Mutating a minibinder against a DUF222 domain protein

The target was a DUF222 domain-containing protein from an Acidimicrobiaceae bacterium.

Target sequence: MAVTVAPREVVDEVHRASRALGLNADLADRLAVEIAFCEVHHGGGLAAWADLVAAGGDRLADAAHVPFRMTGAEVEARTTGTARIDLEPAVPLAVLARSIRDLDRRGICCTPSPDGRPGTDLVTALDLAVGDPDPTADARIAERSQDALNHGVDVDADLWRLLRGRSHDFLVAESVLDAAHTEGQGGI

Starting binder: MRVRTYREARKIARVVLRAWKEDFEKDGELEKFRPYSLQVRELLAAALDEEERRKFLRNWEEIFEEVL

The predicted pose of the binder on its target:
């Protein structure tokens, strides 16, 4: 069973729920954008978020830092032509998909490709190499993003309910400033 | 090429920052470019010995402004 929601709602709810679980504002914001991007373009973003929460401990926070590790890999690839990032423990594609899209636009090809894979797929490593961007990827992503902005995205109703429950716990603790971050939809 | 000197770090920084600026512009998020760029500064600075690091950090704003 699915419900249709705006991409901005996914960002807001993941942000607030992640804050309720102890992530600081910056990490929660970055993670929320990654999860929302994945939900729109791959599906399984919220499921991956839930899997990380269920794993407990520092798993959610550690996954939220993976995009920062991708920055280091990009610098290395631009320096030597290639780089490899080992992800142990494995992380869901959901925290990588947007970063991989950004790298492709910037001329850094990642292997394995995220194409056709849901956000819950676990990734153990990525190889980065300087290369030509996929000439059709940008247009496909832009078209899907616009469609999601116009018509919403279908998400699992049970996951949405759980997410909103955790988000509500954060709002009861009262942070008006978190509502201002709803403007982050530009990165999906 | 390994990053061991200020000159090498400056060269890599310019390449990365130019590419990042274009992405933030395409996404309509250019206001995030400067705060996010600090990750690149810290990564490259960490690779340098103290003397080269001080020179890199001292000149960071000039490097960043060249990209704008």
């Amino acid at each position: 069973m699915a419900v249709t929601v705006a991409p901005r709602e996914v960002v807001d709810e993941v942000h607030r729920a992640s804050r309720a679980l102890g992530l600081n504002a910056d990490l929660a914001d970055r993670l929320a954008v990654e999860i929302a991007f994945c939900e729109v373009h791959h599906g399984g973003g919220l499921a991956a978020w839930a899997d990380l929460v269920a794993a407990g401990g520092d798993r959610l926070a550690d996954a939220a830092h993976v995009p920062f590790r991708m920055t280091g890999a990009e610098v290395e690839a631009r320096t030597t032509g290639t780089a490899r990032i080992d992800l142990e423990p494995a992380v869901p594609l959901a925290v990588l998909a947007r970063s991989i899209r950004d790298l492709d636009r910037r001329g850094i090809c990642c292997t394995p490709s995220p194409d056709g894979r849901p956000g819950t797929d676990l990734v153990t490593a990525l190889d980065l190499a300087v290369g030509d961007p996929d000439p059709t990827a940008d247009a496909r992503i832009a078209e899907r993003s616009q469609d999601a902005l116009n018509h919403g995205v279908d998400v699992d109703a049970d996951l949405w309910r759980l997410l909103r429950g955790r988000s509500h716990d954060f709002l009861v603790a009262e942070s008006v400033l978190d509502a201002a971050h709803t403007e982050g939809q530009g990165g999906i | 090429m390994r990053v061991r000197t200020y000159r090498e770090a400056r060269k890599i920084a310019r390449v990365v920052l130019r590419a990042w600026k274009e992405d933030f512009e395409k996404d309509g998020e250019l206001e995030k470019f400067r705060p996010y760029s600090l990750q690149v500064r810290e990564l490259l600075a960490a690779a340098l010995d103290e003397e080269e690091r001080r020179k890199f950090l001292r000149n960071w704003e000039e490097i960043f402004e060249e990209v704008l």

The structures and binding effects described here, however plausible, were computed rather than measured.

The first trial, W20→L/V40→I, was computed to be negative for binding compared with the starting design. Binder W20 had rested against target T71 and R106 and hydrogen-bonded to E74, while binder V40 only grazed T71. The variant could not be placed reliably, but leucine lacks both the broad ring and the hydrogen bond donor of tryptophan, a plausible cost. The start remained the working design.

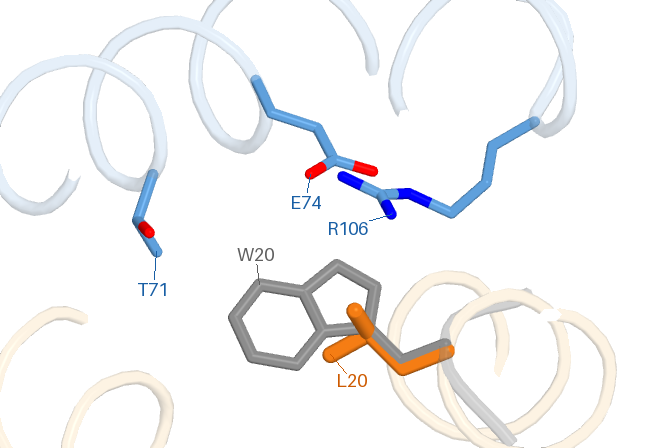
W20→L overlaid on the earlier complex near target T71, E74 and R106, with the old side chain gray, the new one orange and target residues blue. Dashes in these pictures mark polar contacts in a single prediction; some don't hold up in repeat predictions, and the text doesn't count them.

Upon Y36→R/Q39→E, the complex was predicted to form far more readily. Binder E39 kept the glutamine's contact with target F68 and hydrogen bond to T71, and added a salt bridge to target R30. Binder R36 lay against R30 as the tyrosine had, despite the like charges. The bridge seemed the likelier benefit, though neither mutation was tested alone. Both entered the working design.

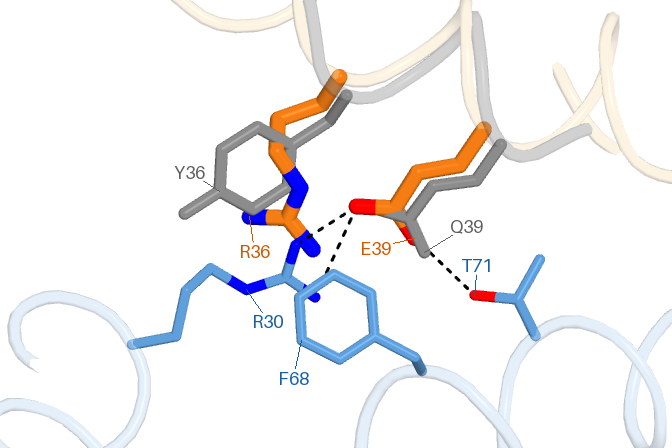
Y36→R/Q39→E with target R30, F68 and T71.

With A19→Q/E39→Y added, the complex was expected to be far less stable. No dependable arrangement emerged. Tyrosine could not keep the salt bridge to target R30, and glutamine may have crowded target R106, where the small alanine had fitted. Neither was kept.

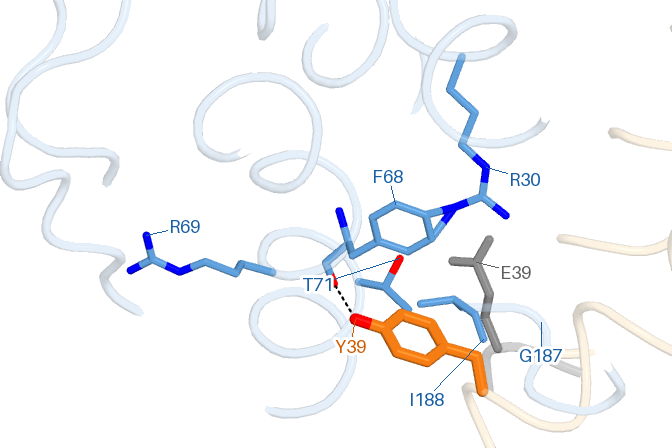
E39→Y with target R30, F68 and T71.

Computed against the working design, D23→N/K26→A was positive for binding. Binder D23 had formed salt bridges with target R105 and R106, but sat close to the acidic D102. Asparagine still touched both arginines, so relief from repulsion may have outweighed the lost bridges. Position 26 hardly reached target R105 either way. Binder M1 and I12 also gained contacts with target V75 and R78, respectively. The pair was carried forward.

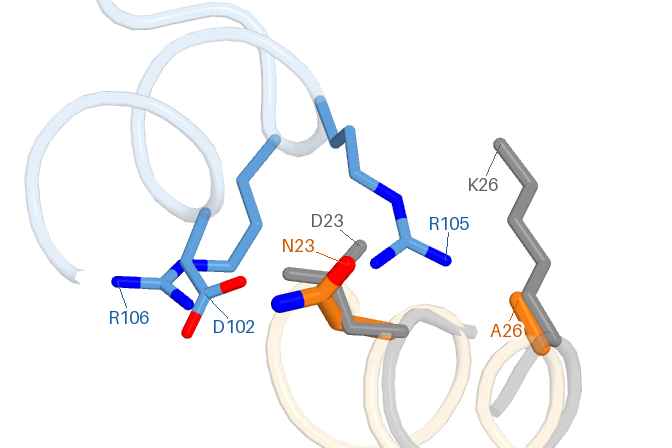
D23→N/K26→A with target D102, R105 and R106.

Upon A19→V/L43→R, the modelled complex formed far less readily. The binder sat differently, with position 19 moving from target R106 to P67 and T71. Binder L43 had covered target T71, G72 and V75, whereas arginine met only V75. A long, charged side chain probably suited this uncharged patch poorly, and the pair was dropped.

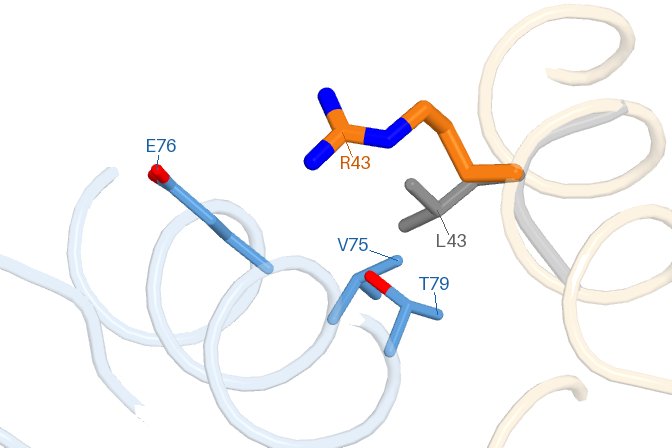
L43→R with target V75, E76 and T79, the old binder overlaid on the new arrangement.

Once the binder acquired I12→T/L43→N, the complex was predicted to be less stable. Position 12 shifted from target R78 to T79, and binder N43 kept target T71 and G72 but lost V75. New contacts from binder V16, W20 and L44 apparently did not make up for replacing two hydrophobic side chains with polar ones. The working design stood.

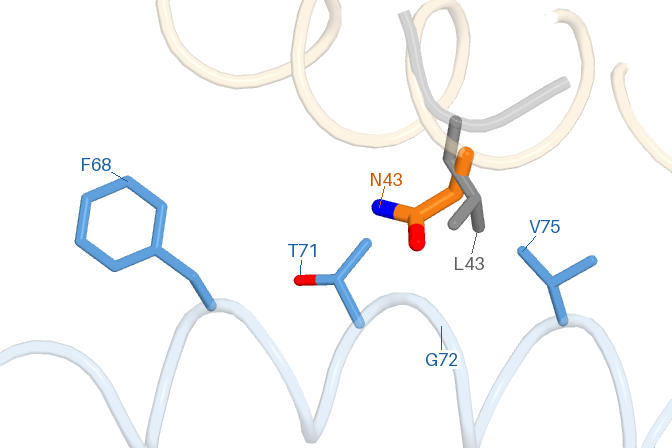
L43→N with target F68, T71, G72 and V75.

The next trial, M1→H/D27→W, was computed as negative for binding. Binder D27 had formed salt bridges with target R98 and R105. Tryptophan instead lay against target F37, R98, G186 and G187 and hydrogen-bonded to D102, while histidine lost the methionine's contact with target V75. The added packing may have been worth less than the charge pairs, and both mutations were discarded.

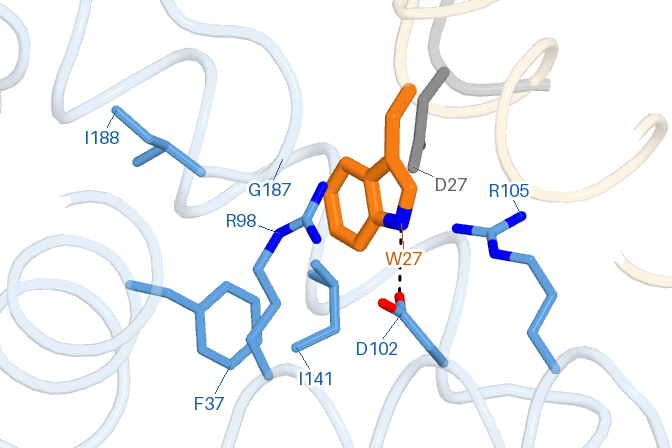
D27→W with target F37, R98, D102 and R105.

Upon D27→E/E29→A, the complex was predicted to form far less readily, and the pair was set aside. There was no trustworthy structure to inspect. Alanine removed binder E29's salt bridge to target R98, and the longer acid at 27 may have fitted poorly between target R98 and R105.

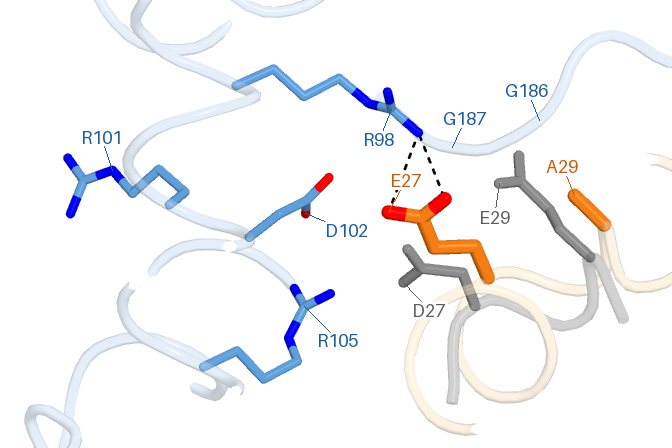
D27→E/E29→A with target R98, R101, D102 and R105.

With I12→V/R36→I in the binder, the complex was expected to be far less stable. Binder V12 lost target R78 and only skimmed V75 and T79, and binder I36 scarcely reached target R30. Binder D27 and E29 also lost their bridges to target R98, suggesting that the loosening spread beyond the shortened side chains. Neither mutation was retained.

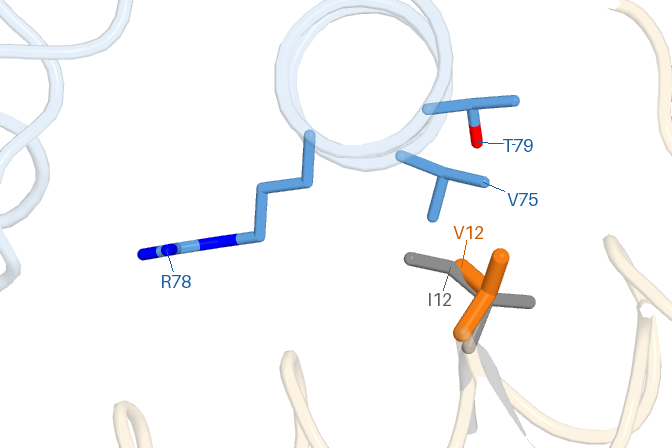
I12→V with target V75, R78 and T79.

Relative to the working design, V3→I/E39→I was computed to be negative for binding, and was not adopted. Position 3 stayed marginal. Binder I39 touched target T71 but gave up the hydrogen bond there, the F68 contact and the R30 bridge, which probably explained much of the decline. Binder I12 and L43 lost contacts too.

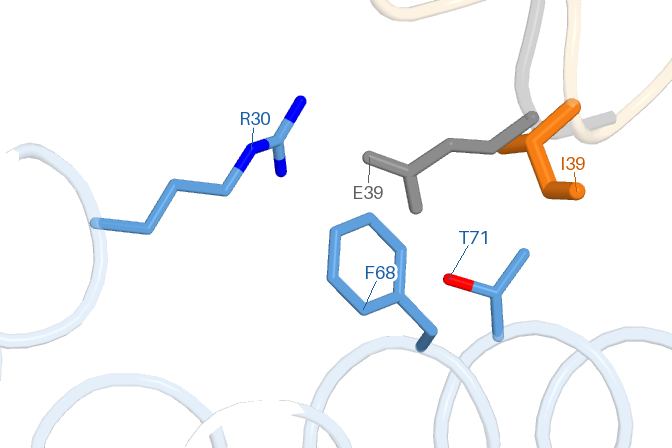
E39→I with target R30, F68 and T71.

Upon N23→I/E39→D, the modelled complex formed far less readily, so the working design was unchanged. The binder's placement was uncertain. Aspartate kept the charge but may have been too short to reach both target R30 and T71, while isoleucine brought a branched, nonpolar group to the site beside target R105 and R106.

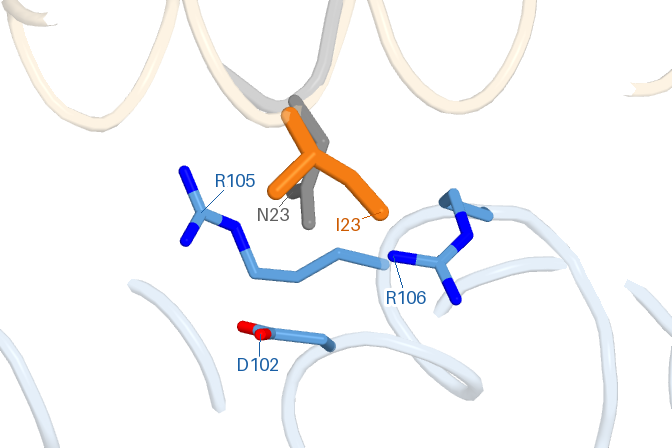
N23→I overlaid on the earlier complex near target D102, R105 and R106.

Given N23→W/R36→E, the complex was predicted to be far less stable, again without a reliable structure. Tryptophan may have been too bulky beside target R105 and R106. An acid at 36 might seem a natural partner for target R30, but no benefit showed in this pairing, which was dropped.

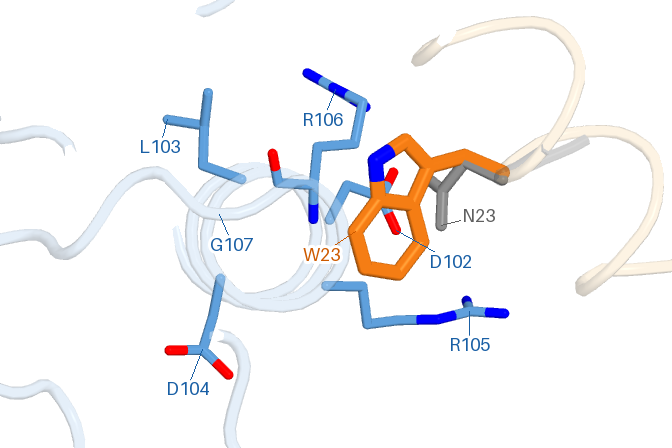
N23→W overlaid on the earlier complex near target D102, R105 and R106.

The computed effect of L43→V/L68→A was positive for binding. Binder V43 covered target T71, G72 and V75 just as leucine had, binder position 68 made no lasting contact in either form, and binder I12 lost target R78. The contacts did not explain the gain. Both mutations joined the working design.

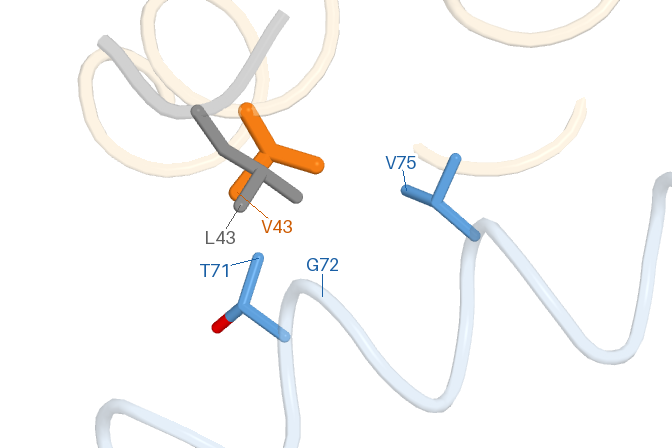
L43→V with target T71, G72 and V75.

Upon D27→Y/V43→E, the complex was predicted to form far less readily. In the working design, binder D27 now bridged target R98, R101 and R105. Tyrosine traded those bridges for a hydrogen bond to target D102 and packing against R105, and binder E43 lost target V75. Either loss could have mattered, and neither mutation was kept.

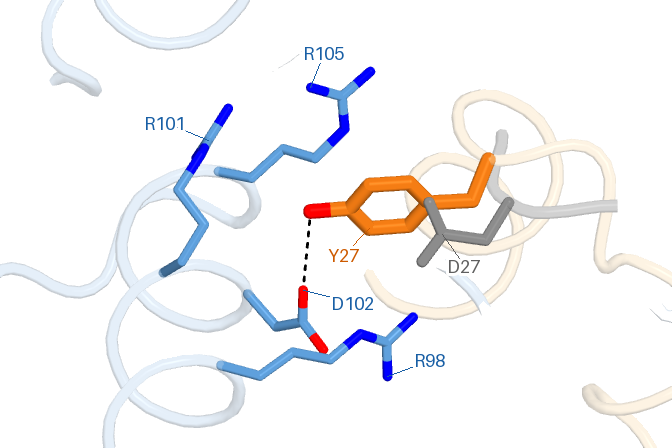
D27→Y with target R98, R101, D102 and R105.

When the binder took on D27→Y/V43→G, the complex was expected to be far less stable, and the variant was discarded. Its position on the target was unresolved. Besides the missing acid at 27, glycine presumably left the patch around target V75 uncovered.

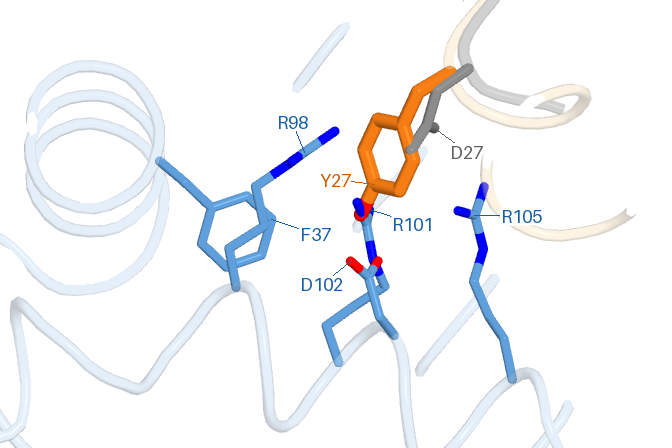
D27→Y overlaid on the earlier complex near target F37, R98, R101 and R105.

Computed against the working design, R36→E/E39→M was strongly negative for binding. Binder E36 made no sustained target contact, even with R30. Binder M39 touched target R30, P67, F68 and T71 without the glutamate's salt bridge or hydrogen bond, and the bridges to target R98 also disappeared. Packing apparently could not replace those polar interactions, and the working design stood.

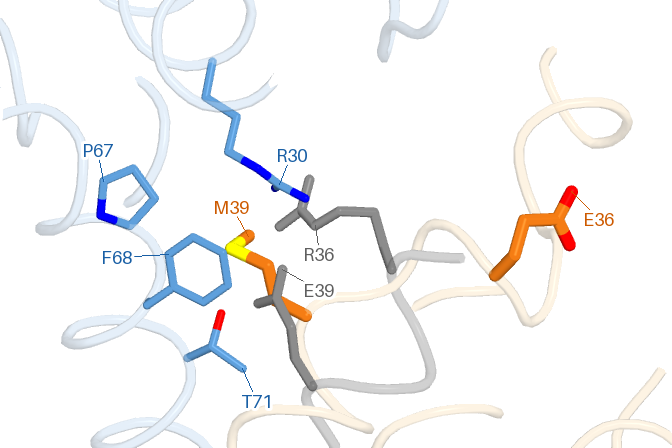
R36→E/E39→M with target R30, P67, F68 and T71.

Upon W20→L/D27→A, the modelled complex formed far less readily, and the pair was rejected. No credible placement was found, plausibly because both the hydrogen bond donor for target E74 and the acid facing target R98, R101 and R105 were gone.

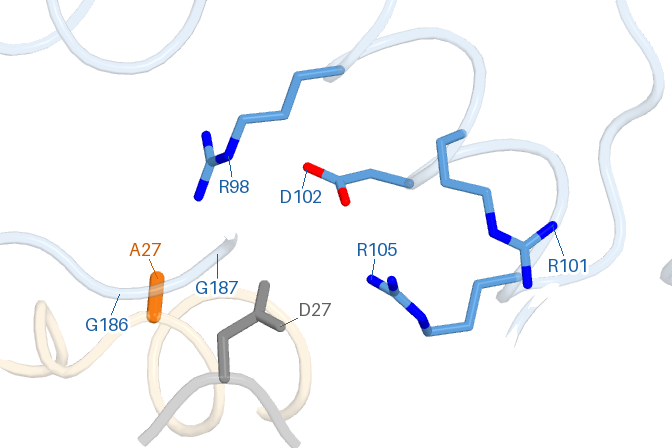
D27→A with target R98, R101, D102 and R105.

The best design overall carried D23→N/K26→A/Y36→R/Q39→E/L43→V/L68→A and was predicted to bind far better than the start.

Final binder: MRVRTYREARKIARVVLRAWKENFEADGELEKFRPRSLEVREVLAAALDEEERRKFLRNWEEIFEEVA

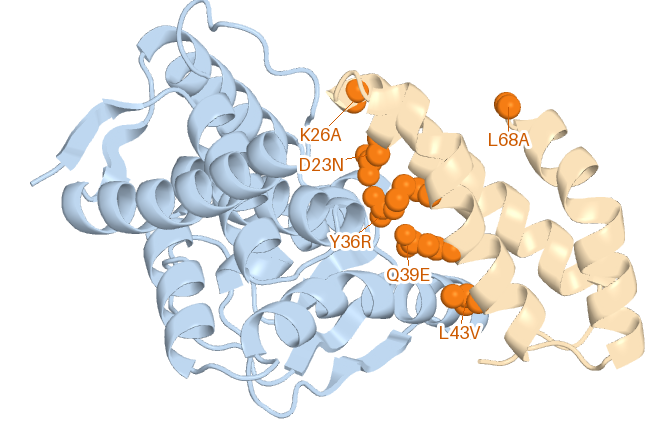
The final complex, with the target pale blue, the binder pale orange and side chains that differ from the start as orange spheres.

Overall, the predictions favored well-placed acids facing the target's arginines: binder D27 against R98, R101 and R105, binder E29 against R98, and binder E39 against R30, with the reach to hydrogen-bond to target T71 as well. They also favored tryptophan at 20 beside target T71, E74 and R106, a small alanine at 19, and neutral asparagine at 23, near the acidic target D102. Hydrophobic side chains suited the target helix running from T71 to T79, notably valine at binder position 43 and isoleucine at 12. Arginine at 36 was part of the best design despite its closeness to target R30.

The predictions went against variants that removed or resized those acids, put leucine at 20, enlarged 19, made 23 hydrophobic, shortened 12, replaced arginine at 36, or put glycine or a polar or charged residue at 43. Because every trial changed two residues, these preferences for individual positions remain inferences.